Target, a DUF5606 domain-containing protein from Bacteroidota: MRIREIVAISGMGGLFKVEGQKPNGLIVTSLQEGWTKFVSNRQNMFSLLENISIYTETDNVELADVLVKVHEMKASHAVPDPASDTTTLRDWFTGIQPDHDQEKVYISDIKKLIRWYNILDEKGIMDDEIKARADEAAENTEAPAASDDNTEAPEEEVQS

Starting design, a 64-residue minibinder: PPPVRLRIRYRDRDGVRTAEIPYRELPEFRRRTRPEWVQIESYVDANGTTRPGLFTYPRLHYDQ

Folding the sequences together gives this model.
Amino acid sequence: MRIREIVAISGMGGLFKVEGQKPNGLIVTSLQEGWTKFVSNRQNMFSLLENISIYTETDNVELADVLVKVHEMKASHAVPDPASDTTTLRDWFTGIQPDHDQEKVYISDIKKLIRWYNILDEKGIMDDEIKARADEAAENTEAPAASDDNTEAPEEEVQS
Amino acid sequence: PPPVRLRIRYRDRDGVRTAEIPYRELPEFRRRTRPEWVQIESYVDANGTTRPGLFTYPRLHYDQ
């Protein structure tokens, strides 16, 4: 299961796997509760995790890339409890992403990132993501543009 | 296949605005405009059919 299959839904806690897409909504499975249902776009907004970004001082970074950094660093840079005090949370996140915009990235955002990370890690999605990225790097010998023409951006752009 | 064109709604410092852009320009639009979020209101698919948008492109702190 990959991060690109995961969606956050307005007004609903937790994270969801996209099972199917219809013109008027998504069929989703709750990662925490295990139920599957249709969610309409008439009352909800869908944010694929791959489409979420985090402010930096000069630009932005992709949430998915930050989550991978959290996972890769966790042995030396333990993920704090989201209920930790403000200084603990900010110092921890500064270790992950030193250039984050401290005025535009709120403590509540850091808490949410930790809660989402813990969900993804418990479901094995972080290990799957890192393995899949490694496999893609090893098997893709040509420039990233060969698989997708939906962007004019430089080749450091995440494949989607 | 990817969409051809987007009708978007987005928020910047000045408020909520709309635009119509080619799908392939969305990454550069987000870099240049630095919006808090972009909502796809509708899009034209590869077959020329207009469809309602499903997805948003938020900064983390706009999670609804």

In the starting model, the binder's C-terminal segment lay along the target's strands, making backbone hydrogen bonds with Phe46 and Ser53. The site ran from target Gln21, Leu26 and Leu48 to a largely hydrophobic patch around Ile52, Ile54, Leu113 and Trp116. All structures and outcomes were computed, and none was measured experimentally. Each candidate was made from, and compared with, the best design so far, called the template. Substituted positions are always the binder's.

## Candidate 1

Phenylalanine was introduced in place of Leu60, a loop residue that packed against target Ile52, Ile54, Asp109, Lys112, Leu113 and Trp116. The substitution was computed to be favorable and was carried forward. Phe60 kept these contacts, along with the backbone hydrogen bonds to target Ser53 and Lys112, and also reached target Leu63. The larger ring probably filled the hydrophobic patch more completely.

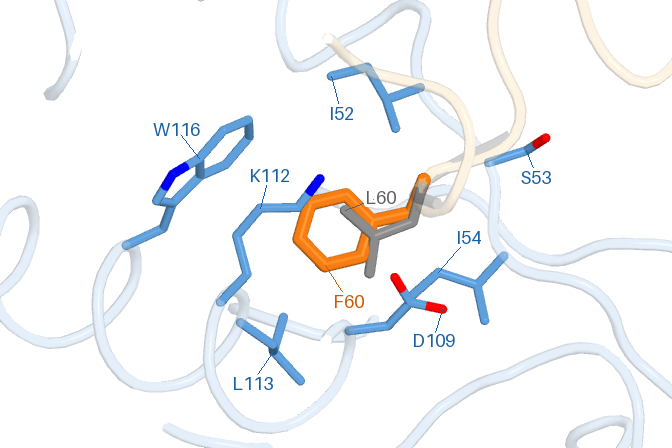
Phenylalanine (orange) in place of Leu60 (gray), with target residues in blue, including Ile52, Ile54, Leu113 and Trp116. Each close-up shows one of several predicted models, with close polar atoms joined by dashes; some don't hold up in repeat predictions, and the text doesn't count them.

## Candidate 2

This candidate had threonine in place of Phe55, a strand residue lying on target Gln21, Leu26, Phe46 and Leu48, and leucine in place of Phe60 in the hydrophobic patch. Predicted affinity fell sharply, and no reliable pose emerged. Only Thr55 distinguished this sequence from the starting design, which suggested that a small polar side chain could not cover the nonpolar surface around target Phe46.

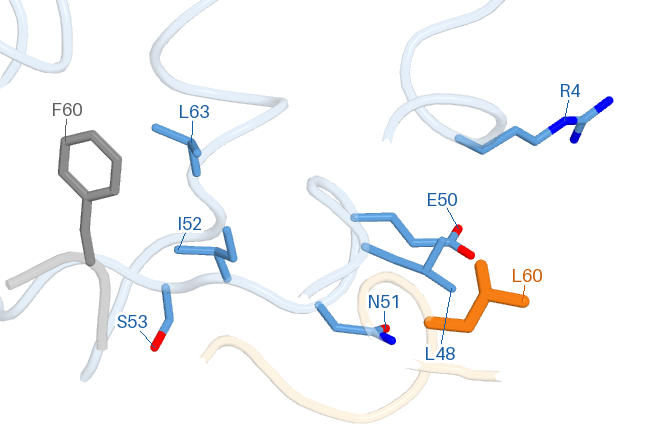
Leucine in place of Phe60, overlaid on the template's pose, with target Leu48, Asn51, Ile52 and Ser53.

## Candidate 3

Glutamate in place of Leu54 was combined with proline in place of Arg59. The leucine had touched target Gln21, Asn24, Gly25 and Asn41, and the arginine target Tyr55 and Asn60. The pair was strongly disfavored by the calculation, which could not place the binder with confidence. A charge at a packing position or a constrained backbone beside Phe60 could each have been responsible.

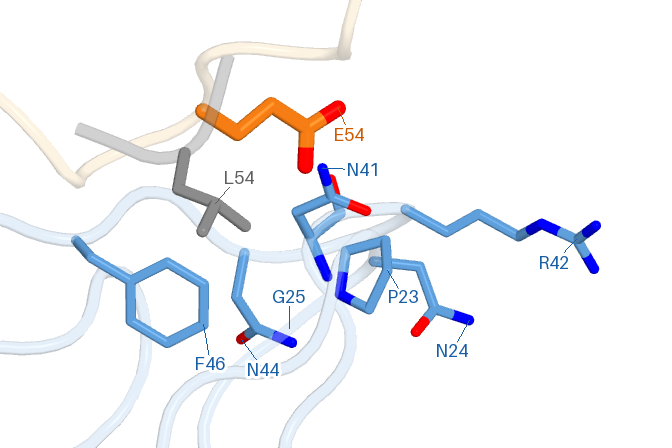
Glutamate in place of Leu54, overlaid on the template's pose, with target Asn24, Gly25, Asn41 and Phe46.

## Candidate 4

Leucine was put in place of Arg30, which extended from the binder's helix to hydrogen-bond with the backbone of target Asn51. The candidate was predicted to bind much more weakly and had no dependable pose. A leucine side chain cannot donate that bond, so the helix may have lost a tether to the target.

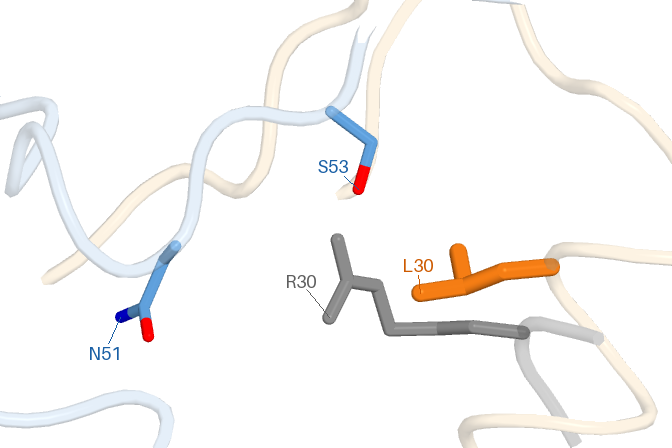
Leucine in place of Arg30, with target Asn51 and Ser53.

## Candidate 5

Asparagine was tested in place of Asp63. In the template, this tail residue hydrogen-bonded to target Ser47, packed on Ile52 and Trp116, and made a backbone hydrogen bond to Lys112. Predicted affinity was essentially unchanged, and the template was retained. Asn63 reproduced the same contacts, implying that the negative charge contributed little.

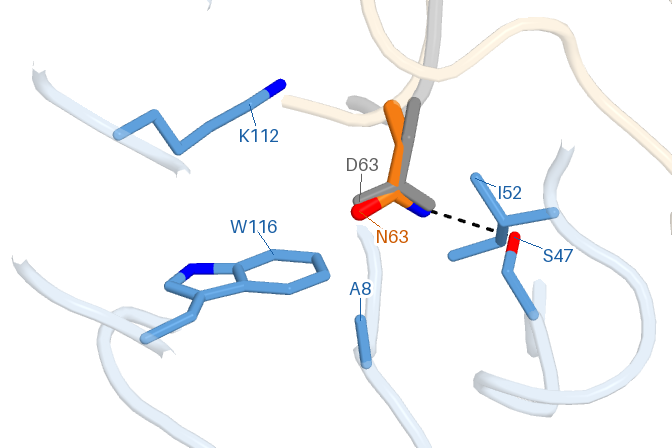
Asparagine in place of Asp63, with target Ser47, Ile52, Lys112 and Trp116.

## Candidate 6

Tryptophan in place of Phe55, which rested on target Gln21, Leu26, Phe46 and Leu48, was paired with leucine in place of Asp63, next to target Ser47, Ile52 and Trp116. This candidate was predicted to bind more tightly and became the template. Trp55 stayed on Leu26, Phe46 and Leu48 but left Gln21, while Leu63 gave up the Ser47 hydrogen bond and kept the packing. Both plausibly offered more nonpolar surface to nonpolar neighbors, although their contributions were not separated.

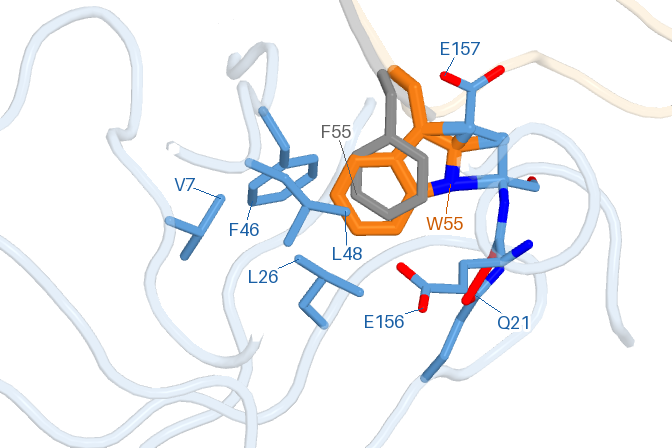
Tryptophan in place of Phe55, with target Gln21, Leu26, Phe46 and Leu48.

## Candidate 7

The substitutions were tyrosine in place of Arg30, the partner of the target Asn51 backbone, and tryptophan in place of Gln64, which only grazed target Ser10, Gly11 and Lys112. Together they were computed to be highly unfavorable, and the binder's position became uncertain. Removing Arg30 may have sufficed, as in candidate 4, but an effect of the tryptophan could not be excluded.

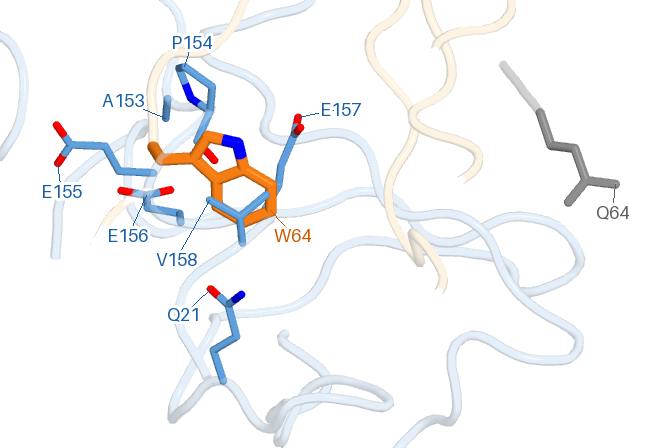
Tryptophan in place of Gln64, overlaid on the template's pose, with target Gln21 and Ala153 to Val158.

## Candidate 8

Leucine was introduced in place of Arg51, which brushed target Pro23, and histidine in place of Pro58, which packed on target Ser47 and Ile52 and paired with the Ser53 backbone. Predicted affinity dropped steeply. Leu51 made no stable contact. His58 kept the Ser53 pairing, touched target Met45 and hydrogen-bonded to Ser47 and the Asn51 backbone, but left Ile52. Hydrogen bonds from binder Gly53 and Thr56 were lost or rearranged, hinting that the new bonds came at the cost of the strand's fit.

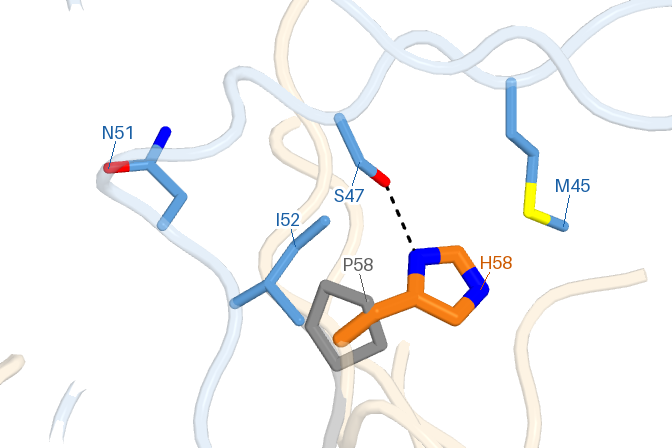
Histidine in place of Pro58, with target Met45, Ser47, Asn51 and Ile52.

## Candidate 9

This candidate carried phenylalanine in place of Trp55, on target Leu26, Phe46 and Leu48, and leucine in place of Phe60, in the patch around target Ile52. It was predicted to bind worse. Phe55 regained target Gln21, but Leu60 fell short of target Leu63, and binder His61 lost contact with target Asp109. The result agreed with a preference for the larger side chains, which candidate 1 had isolated at position 60.

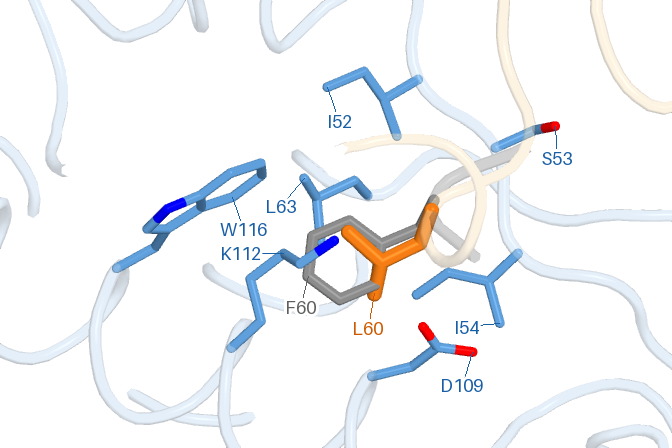
Leucine in place of Phe60, with target Ile52, Ile54, Leu63 and Trp116.

## Candidate 10

Leucine was placed in the binder's third strand in place of Ile40, which had no persistent target contact. The calculation strongly disfavored the change and yielded no trustworthy pose. Interface contacts did not explain this. The β-branched isoleucine, well suited to strands, may have supported the binder's own fold.

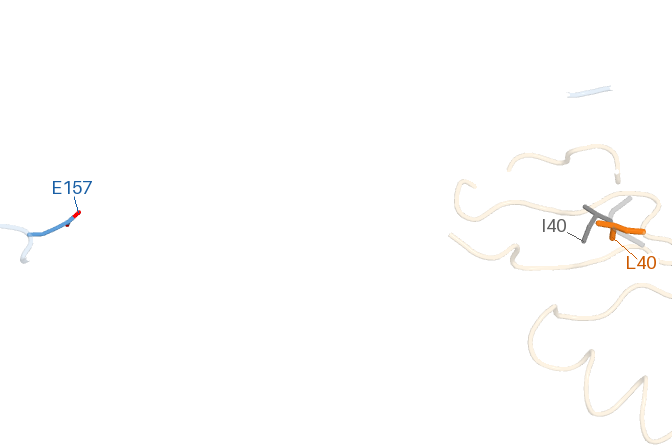
Leucine in place of Ile40, with target Glu157.

## Candidate 11

Phenylalanine in place of Tyr23 removed a hydroxyl group from a helix residue that did not steadily touch the target. Binding was predicted to be far weaker, with no well-defined pose. No lost target contact accounted for the result, though the hydroxyl might have had a role within the binder.

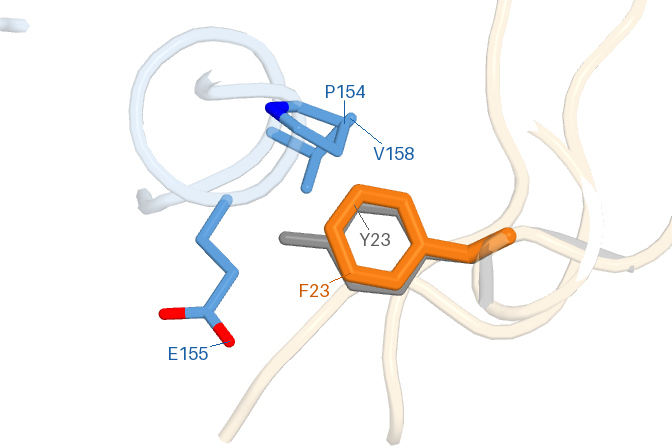
Phenylalanine in place of Tyr23, overlaid on the template's pose, with target Pro154, Glu155 and Val158.

## Candidate 12

Glutamine in place of Leu54, then packed on target Gln21, Asn24, Gly25, Asn41 and Phe46, accompanied tryptophan in place of the loosely engaged Gln64. The combination was computed to be unfavorable. Gln54 hydrogen-bonded to target Gly25 and Asn41 but left Gln21 and Asn24, and Trp64 spread over target Ala8 to Ser10, Met45 and Ser47. These gains apparently did not offset the losses, which included the bonds from binder Arg30 to target Asn51 and binder Gly53 to target Asn41.

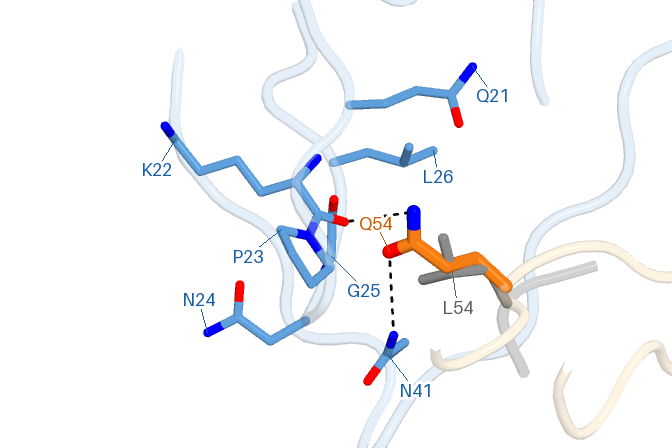
Glutamine in place of Leu54, with target Gln21, Asn24, Gly25 and Asn41.

## Candidate 13

Alanine was tested in place of Arg59, a loop residue that in this template packed only on target Tyr55. Predicted affinity rose, and the substitution was kept. Ala59 preserved the contact, while binder Arg30 gained a hydrogen bond to target Ser53, and binder Arg34 reached target Tyr55 and the Thr56 backbone. Binder Gly53 and Thr56 lost some contacts. Removing a long, charged side chain may have let the other arginines settle closer to the target.

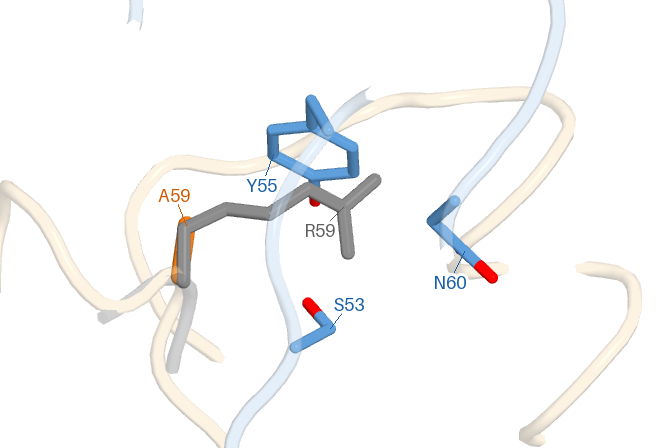
Alanine in place of Arg59, with target Ser53, Tyr55 and Asn60.

## Candidate 14

Proline was introduced in place of Arg34, which lay on target Tyr55 and hydrogen-bonded to the backbone of target Thr56 and Asp59. Methionine was introduced in place of Leu54, which touched target Gln21, Leu26, Asn41 and Phe46. The candidate was predicted to bind more weakly. Met54 retained that packing and added target Gly25 and a backbone bond to Phe46. Pro34, however, made no lasting contact, and binder Arg30 and Pro35 lost hydrogen bonds to target Ser53 and Tyr55. Loss of this polar network was the likelier cause, though it was not tested alone.

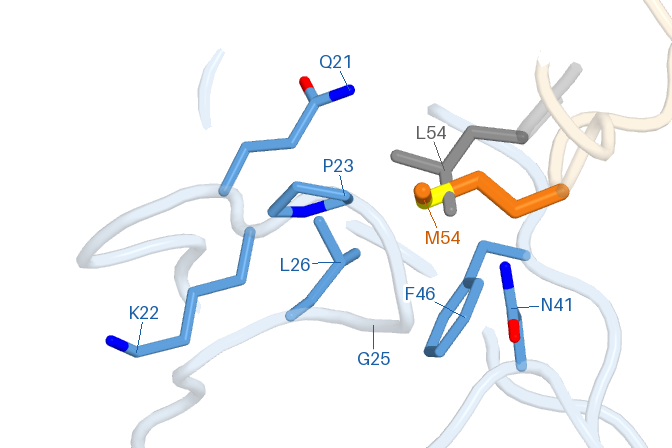
Methionine in place of Leu54, with target Gln21, Leu26, Asn41 and Phe46.

## Candidate 15

Tyrosine in place of Thr56, whose backbone paired with target Phe46, was combined with isoleucine in place of Phe60 in the hydrophobic patch. The calculation disfavored the pair. Tyr56 kept the pairing and added packing on target Met45 and a backbone bond to Ser47. Ile60 no longer reached target Ile54, Leu63 or Leu113, and the contacts of binder Arg30 and Arg34 shifted. An underfilled patch probably outweighed the gains.

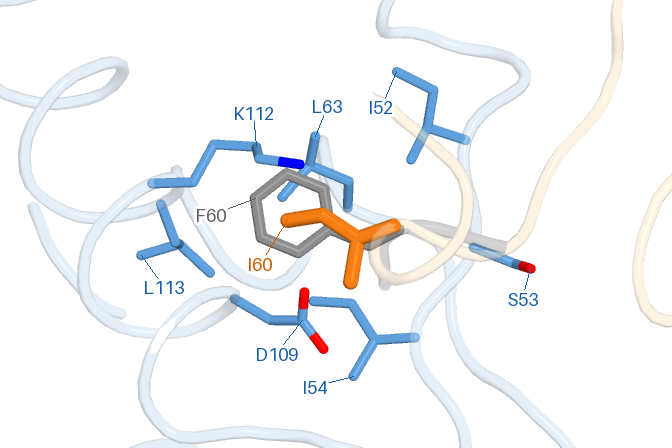
Isoleucine in place of Phe60, with target Ile52, Ile54, Leu63 and Leu113.

## Candidate 16

Isoleucine in place of Phe60, which spanned the patch from target Ile52 to Trp116, was next examined alone. Predicted affinity fell markedly. Ile60 lost target Leu63, Leu113 and Trp116, as well as the backbone bond to Lys112, and binder Arg34 moved from target Tyr55 toward Asp59. The short, branched side chain seemed a poor substitute for the ring. The milder decline of candidate 15 suggested that Tyr56 had partly compensated.

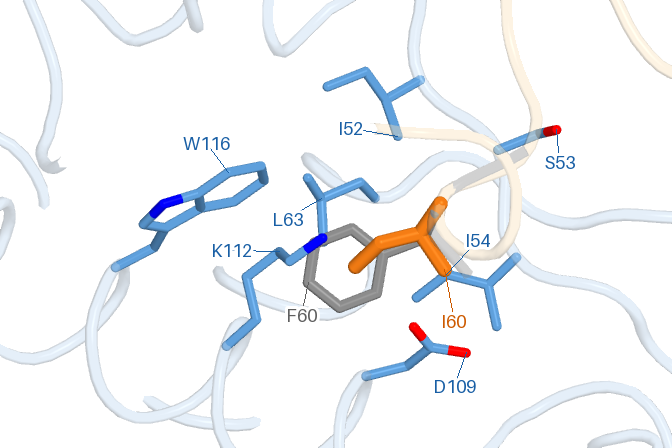
Isoleucine in place of Phe60, with target Ile52, Ile54, Lys112 and Trp116.

## Candidate 17

Isoleucine was put in place of Tyr57, a strand residue packed against target Asn51. The substitution was computed to be very unfavorable. Ile57 still touched Asn51, but binder Leu54 came away from target Leu26 and Phe46. The aromatic ring may have helped to position the strand, although the contacts only partly explained so large an effect.

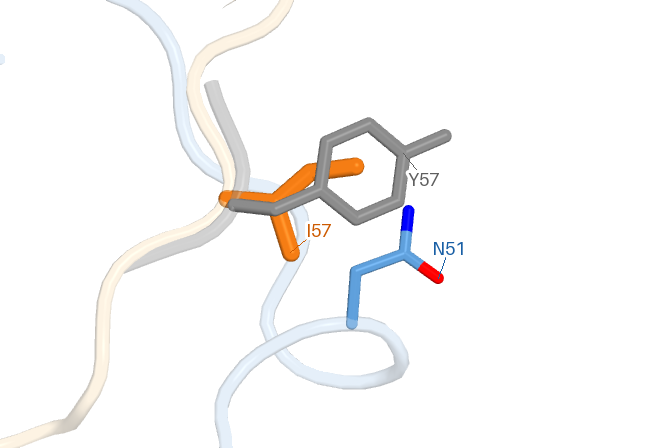
Isoleucine in place of Tyr57, with target Asn51.

## Candidate 18

This candidate had glutamine in place of Tyr57, beside target Asn51, and alanine in place of Pro58, on target Ser47 and Ile52. It was predicted to bind much worse. Gln57 kept the Asn51 contact, whereas Ala58 retained only its backbone pairing with target Ser53. New contacts from binder Thr56 to target Met45 and binder His61 to target Lys112 did not compensate. The loss of either ring could have loosened the strand's fit.

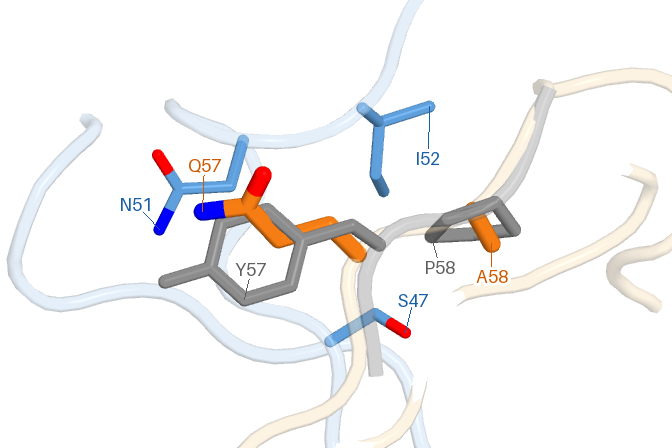
Glutamine in place of Tyr57 and alanine in place of Pro58, with target Ser47, Asn51 and Ile52.

## Final design and interface requirements

The best design was candidate 13: PPPVRLRIRYRDRDGVRTAEIPYRELPEFRRRTRPEWVQIESYVDANGTTRPGLWTYPAFHYLQ

It carried tryptophan in place of Phe55, alanine in place of Arg59, phenylalanine in place of Leu60 and leucine in place of Asp63. Its interface was modelled with confidence, and it was predicted to bind far more tightly than the starting design.

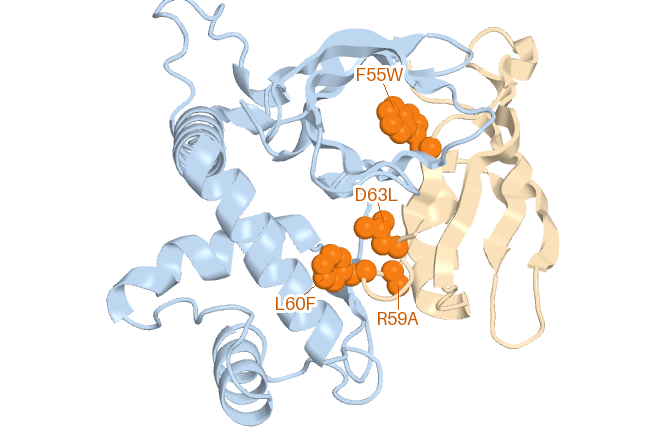
The final complex, with the target in pale blue, the binder in pale orange and the side chains that differ from the start as orange spheres.

The predictions favored a binder strand paired with the backbone of target Phe46 and Ser53 and flanked by aromatic anchors. At position 60, phenylalanine suited the patch of target Ile52, Ile54, Leu63, Leu113 and Trp116 better than leucine or isoleucine. Position 55 called for a large ring over target Leu26, Phe46 and Leu48, with tryptophan favored in combination with leucine at 63. Along the strand, the calculations supported keeping nonpolar Leu54, Tyr57 and Pro58, although positions 54 and 58 were changed only alongside others. They also favored a small residue at 59, with Arg30 and probably Arg34 supplying hydrogen bonds to the target stretch from Asn51 to Asp59.

The changes to avoid, according to the predictions, were shrinking the aromatic anchors, removing Arg30 and trading established packing for new polar contacts. Even conservative substitutions at binder Tyr23 and Ile40 were strongly disfavored, although neither residue made steady contact with the target.